# Minibinder design against a DUF458 domain-containing protein

The target was a DUF458 domain-containing protein from unclassified bacteria.

Target sequence: MLEGFRLANGLYLHKEELLKEIESFILADDDFYYKVMVGTDSENYEKKVEFISVIALHRIGRGGRFFWKKNIINKPLALYDRLWQEAILSLNISKELLYELNKKNLLFEFELHLDLGTNGKSNSTVREIINLIKSYGFEVKTKPFSYAASKVADKLF

Starting binder: NDDEEDIDFFLDFSFEFAVMAIFEGKEDKVKDILKELGENENITEEQKKKLFKKIYKVMRKYGMKLV

In silico complex, binder last:
């Protein structure tokens, strides 16, 4: 789940390098509070769907960084399947990331961002996705308060 | 909402967005980012100049020129 992430400039990071970049960012200044955010967004094209997963770091009051990974499925997906795949990608990244970061005695808050609108919260699929994510103990943010994946992905699609 | 609590977060993400767009060769996205930054009323002209300088340096590195 943590292989294939890139810096904004496209430089590929191995899992260990990604974790060191995150650790270094959080440890650079302990006068700040930190937030780590994970989200995935997608776009259908004629013969494929692209997923962009984002790990975003926020040094509250002093800046931020992000890392991104693209996954491609070589066929289009219906909306239901895309929404579930976005959620599953974010969940699996979040589980592995927290497992690795919690070993390092780092102080941060964690959020999982779902690219789901507030108008969709009463939708049965959206409710199922949110309930699944919450059952793993994650704090979930939806639109308009979720931004990590959508802002990054908009620049890549 | 123009009331971003964390101006440094906005500036850092704006730089990272620009870098990513430059790397991917998305000239239109870079132009949009530069326009939005220039029109932003919540950042100082000094902050704009520093950010534009950083972005233009990356553009030269990857061979991007905007007309």
């Amino acid at each position: 789940m943590l292989e294939g992430f890139r810096l904004a400039n496209g430089l590929y990071l191995h899992k260990e390098e990604l974790l060191k970049e995150i650790e270094s960012f959080i440890l650079a200044d302990d006068d700040f509070y930190y937030k780590v955010m994970v989200g995935t967004d997608s776009e259908n094209y004629e013969k494929k769907v692209e997923f962009i997963s984002v790990i975003a770091l926020h040094r509250i009051g002093r800046g931020g960084r992000f890392f991104w990974k693209k996954n491609i499925i070589n066929k289009p997906l219906a909306l239901y399947d895309r929404l579930w795949q976005e959620a599953i990608l974010s969940l699996n990244i979040s589980k592995e990331l927290l497992y690795e970061l919690n070993k390092k005695n780092l102080l941060f808050e964690f959020e999982l961002h779902l690219d789901l609108g507030t108008n969709g919260k009463s939708n049965s699929t959206v409710r199922e996705i949110i309930n699944l994510i919450k059952s793993y103990g994650f704090e979930v943010k939806t639109k308009p308060f979720s931004y990590a994946a959508s802002k990054v992905a908009d620049k890549l699609f | 909402n123009d009331d971003e609590e964390d101006i440094d977060f906005f500036l850092d993400f704006s730089f990272e967005f620009a870098v990513m767009a430059i790397f991917e060769g998305k000239e239109d996205k870079v132009k949009d980012i530069l326009k939005e930054l220039g029109e932003n009323e919540n950042i100082t002209e000094e902050q704009k100049k520093k950010l534009f300088k950083k972005i233009y340096k990356v553009m030269r590195k990857y061979g991007m020129k905007l007309v």

All structures and outcomes here were computed by structure prediction, and none was measured in an assay.

Step 1. E16→I changed a glutamate in the binder's first helix that lay against target A8 and F66. The predicted verdict was reduced binding, and the starting design remained the baseline. The variant could not be placed reliably on the target. Isoleucine is shorter, branches near the backbone and has no polar tip, so it may have lacked the reach this spot needed.

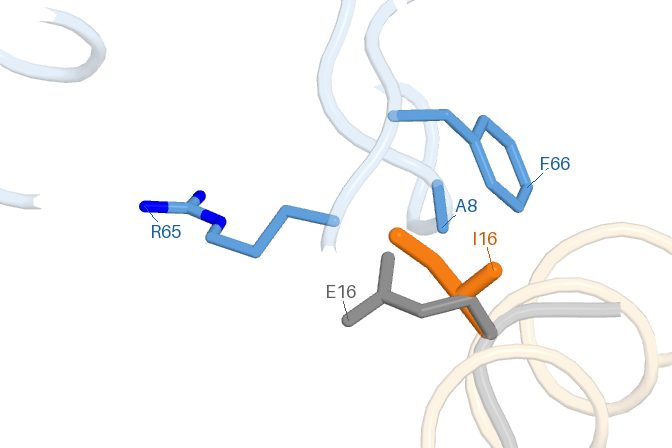
E16→I beside target A8, R65 and F66, with the old side chain in gray, the new one in orange and target residues in blue. These views use one predicted model apiece and draw its polar contacts as dashes; only those that persist from model to model count as bonds in the text.

Step 2. F13→G removed a ring in the first helix that rested on target G64, R65 and F66. The resulting sequence was predicted to bind more loosely and was set aside. Its position on the target was uncertain. Glycine probably left a gap at the interface, and its flexibility may also have destabilized the helix.

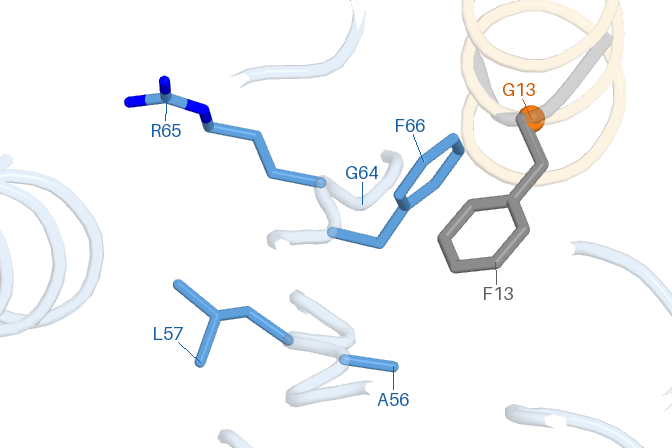
F13→G beside target A56, L57, G64, R65 and F66.

Step 3. F9→N replaced a ring, one helical turn earlier, that contacted target H58, G63, G64 and Y147. Predicted affinity was lower than the baseline's, and F9 stayed. No dependable binding arrangement emerged. Target glycines leave backbone exposed for a flat ring to cover, which a small polar amide probably could not do.

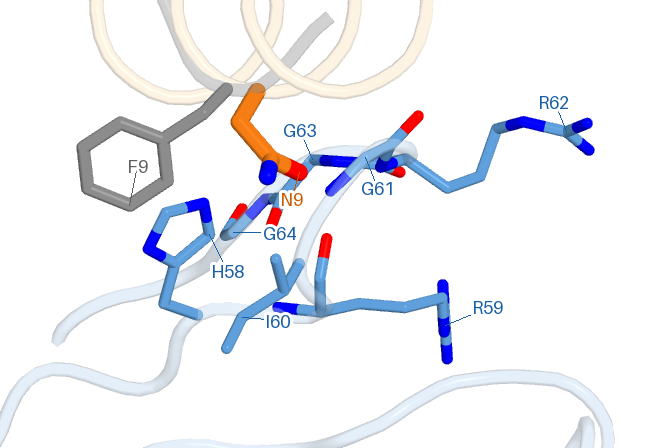
F9→N beside the target stretch from H58 to G64.

Step 4. M20→R altered a first-helix methionine nestled among target A8, F66, W68, V152, K155 and L156. Predicted binding dropped, so the mutation was discarded. The model was unsure where the variant sat. Arginine would have brought a positive charge into a largely hydrophobic patch and close to target K155, a likely reason for the loss.

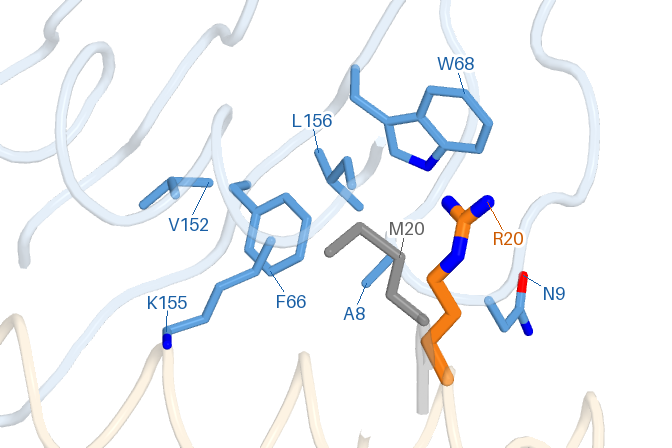
M20→R among target A8, N9, F66, W68, V152, K155 and L156.

Step 5. F17→Y added a hydroxyl to a first-helix ring that touched target F66, K151, V152 and K155. Its predicted effect was to weaken binding, and the baseline held. The complex was not modelled with confidence. The site may have had no room for the extra oxygen, or no hydrogen-bond partner to make up for burying it.

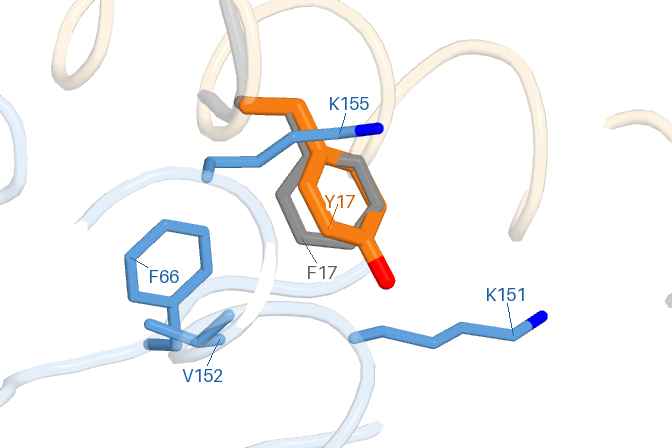
F17→Y beside target F66, K151, V152 and K155.

Step 6. D2→E lengthened an acidic residue in the binder's N-terminal loop that had no consistent contact with the target. Predicted affinity increased, and this variant became the baseline. The glutamate had no consistent contact either, so the contacts did not explain the gain.

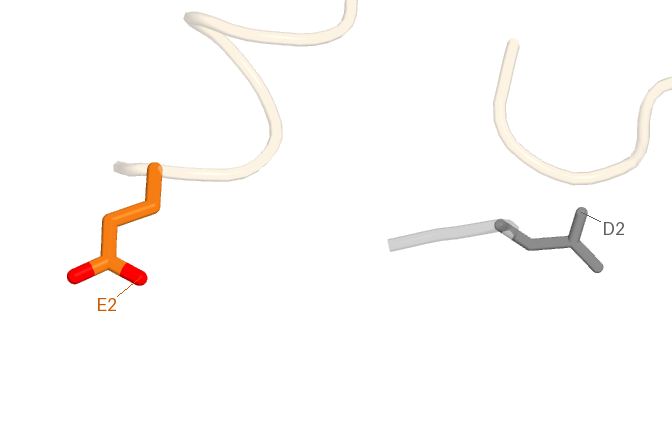
D2→E, with no target residue near enough to be drawn.

Step 7. F9→T put threonine in place of the ring lying on target H58, G63, G64 and Y147. The predicted verdict was greatly reduced binding, and the mutation was dropped. No trustworthy placement was found. Like asparagine, threonine was probably too small and polar to cover this surface, and its branched side chain is also a poor fit for helices.

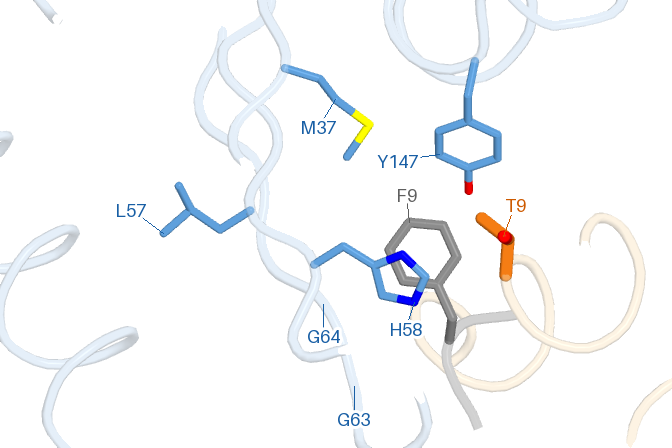
F9→T beside target M37, L57, H58, G63, G64 and Y147.

Step 8. D12→E extended a first-helix aspartate that hydrogen-bonded to the backbone of target G64. This sequence was predicted to bind more loosely than the baseline, so D12 was retained. The variant's docking was uncertain. Since the charge was unchanged, length was the likely problem: an extra methylene could have carried the carboxylate past its backbone partner.

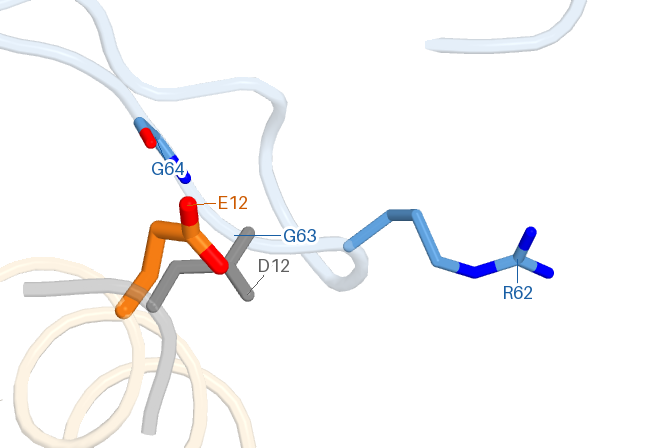
D12→E beside target R62, G63 and G64.

Step 9. E24→I replaced a first-helix glutamate that, in the baseline, formed a salt bridge with target R6 and leaned on W68 and L156. Predicted affinity was lower, and the mutation was not kept. The model gave no reliable arrangement. Isoleucine could not have paired with the arginine, and its added hydrophobicity apparently did not compensate.

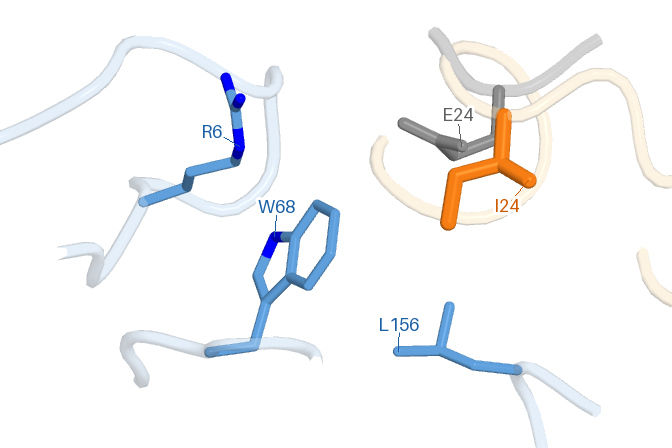
E24→I beside target R6, W68 and L156.

Step 10. K29→M changed a lysine in the binder's second helix that hydrogen-bonded to the backbone of target D154 and lay along K155. Predicted binding fell sharply, leaving the baseline as it was. The variant had no well-defined place on the target. Methionine is similarly long but lacks the amino group, suggesting that the charge or the hydrogen bond mattered near the end of this target helix.

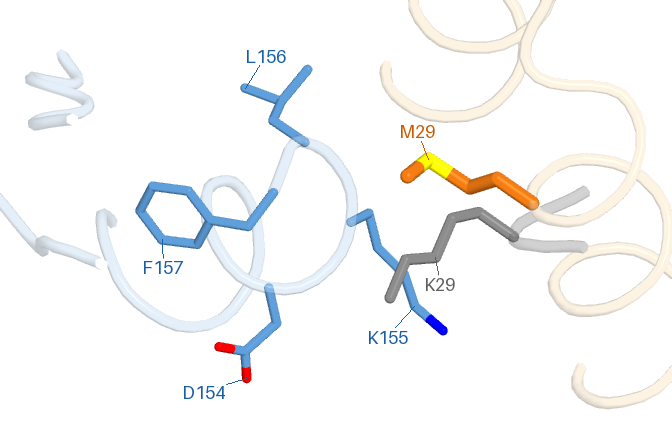
K29→M beside target D154, K155, L156 and F157.

Step 11. F17→S exchanged the ring touching target F66, K151, V152 and K155 for a small alcohol. This was predicted to weaken binding greatly, and it was discarded. Again the complex could not be modelled dependably. Serine probably left the hydrophobic surface of target F66 and V152 uncovered.

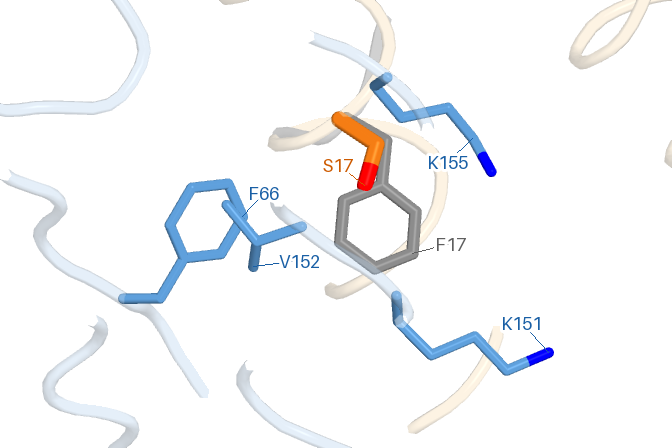
F17→S beside target F66, K151, V152 and K155.

Step 12. V19→E replaced a first-helix valine that touched target A8 and N9. Predicted affinity increased by a large margin, and the new baseline carried D2→E + V19→E. Glutamate touched the same residues. Elsewhere, binder D6 gained a hydrogen bond to the backbone of target R62, and binder K26 came against target L156 and hydrogen-bonded to its backbone. Glutamate favors helices more than valine does and tolerates solvent, so it may have helped the binder settle, although the local contacts alone did not account for the gain.

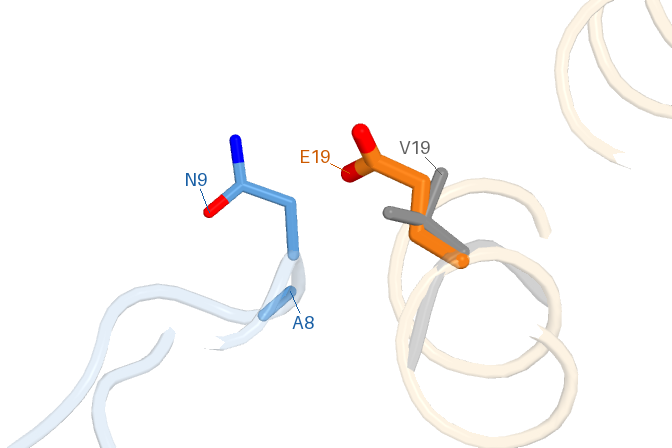
V19→E beside target A8 and N9.

Step 13. F17→L substituted an aliphatic side chain for the ring against target F66, K151, V152 and K155. The predicted verdict was improved binding, and the mutation joined the baseline. Leucine kept contact with F66 and V152 but not with the lysines. Binder D12 came to rest on target G63 and G64, while binder F13 gained target V152 and lost A56 and G64. Binder D6 lost its hydrogen bond to the target R62 backbone. Taken with tyrosine and serine, this suggested that position 17 suited a medium-sized, fully nonpolar side chain, perhaps because it let its neighbors seat better.

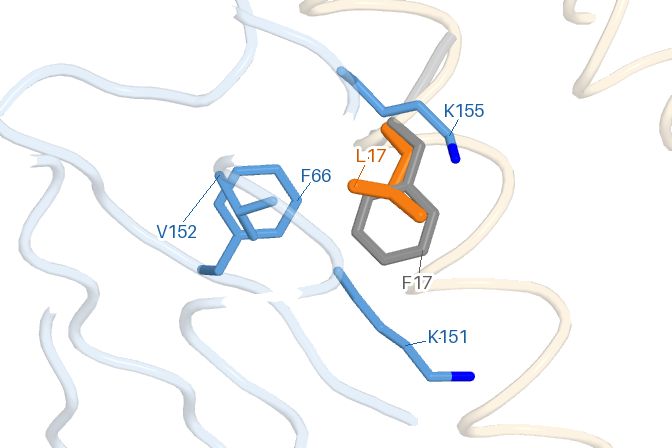
F17→L beside target F66, K151, V152 and K155.

Step 14. F13→I replaced the ring that now contacted target F66 and V152. The sequence was predicted to bind more loosely, so F13 stayed. Isoleucine touched target R65, F66 and Y147 but no longer V152. Binder E4 gained target Y147, and binder L17 gained target K155 and L156. However, binder M20 lost target A8 and F66, and binder D3 lost its hydrogen bond to target Y147. Together with the glycine result, this suggested that the ring's size and shape helped keep the helix seated.

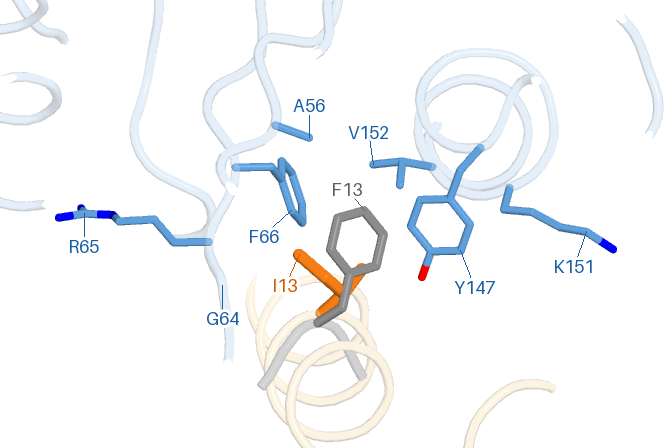
F13→I beside target A56, G64, R65, F66, Y147, K151 and V152.

Step 15. D8→E lengthened a first-helix aspartate that lay against target R62. Predicted affinity was similar to the baseline's, and the mutation was not carried forward. Glutamate made the same contact. A flexible arginine could presumably accommodate either length, unlike the backbone partner of binder D12.

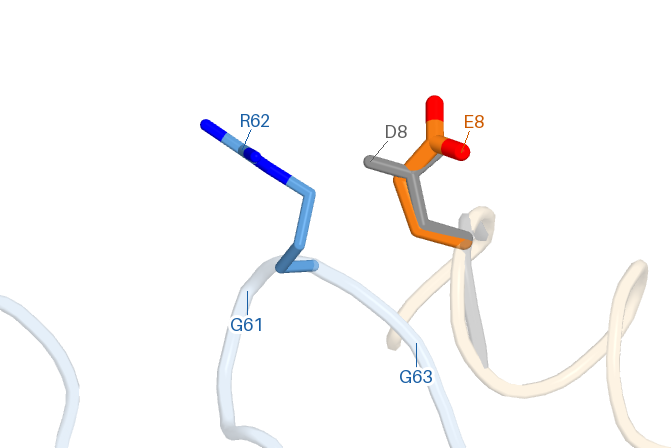
D8→E beside target G61, R62 and G63.

Step 16. F9→E put an acid in place of the ring on target H58, G63, G64 and Y147. Predicted binding dropped steeply, and the baseline was unchanged. No credible placement resulted. As with asparagine and threonine, losing the broad nonpolar face was the likely cause, here with the possible added cost of burying a charge.

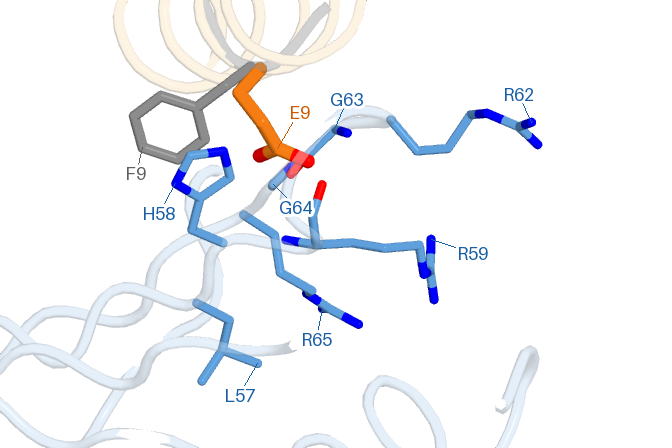
F9→E beside target L57, H58, R59 and R62 through R65.

Step 17. D3→L replaced an N-terminal loop aspartate that formed a salt bridge with target K35 and both touched and hydrogen-bonded to H58 and Y147, while sitting near the like charge of target E111. The mutation was predicted to strengthen binding and entered the baseline. Leucine contacted only Y147. Binder E2 took over the salt bridge with target K35 and the contact with H58, along with the closeness to E111. The loop therefore seemed to keep its charge pairing while gaining a hydrophobic partner for the tyrosine, with no clear relief of the repulsion.

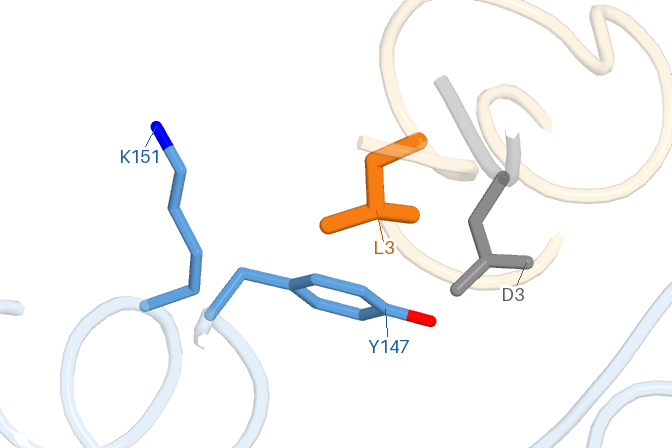
D3→L beside target Y147 and K151.

The best design carried D2→E + D3→L + F17→L + V19→E. It was predicted to bind far better than the starting design, and its interface was modelled with confidence.

Final binder: NELEEDIDFFLDFSFELAEMAIFEGKEDKVKDILKELGENENITEEQKKKLFKKIYKVMRKYGMKLV

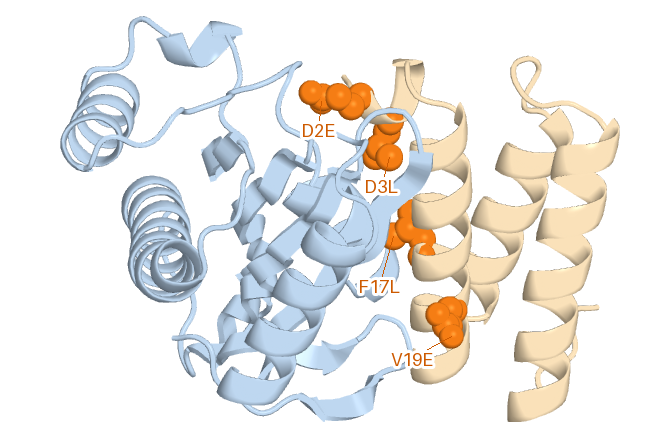
The final complex, with the target in pale blue, the binder in pale orange and side chains that differ from the start as orange spheres.

Overall, the predictions favored a nonpolar stripe along the binder's first helix. Phenylalanine was preferred at position 9, over target H58, G63, G64 and Y147, and at position 13, against target F66, K151 and V152. Leucine was the best residue tried at 17, beside target F66 and V152. Methionine at 20 filled the patch around target F66, W68 and L156.

Around that stripe, the predictions favored specific polar side chains. These were a short aspartate at 12 for the target G64 backbone, glutamate at 16 by target F66, glutamate at 24 for target R6, and lysine at 29 for the target D154 backbone. Glutamate was much preferred to valine at 19, and either acid served at 8. In the N-terminal loop, the favored pairing was glutamate at 2 near target K35 with leucine at 3 on target Y147.

The changes to avoid, according to the predictions, were polar residues at binder positions 9 and 17, glycine or isoleucine at 13, arginine at 20, a longer acid at 12, and the nonpolar replacements tried at 16, 24 and 29.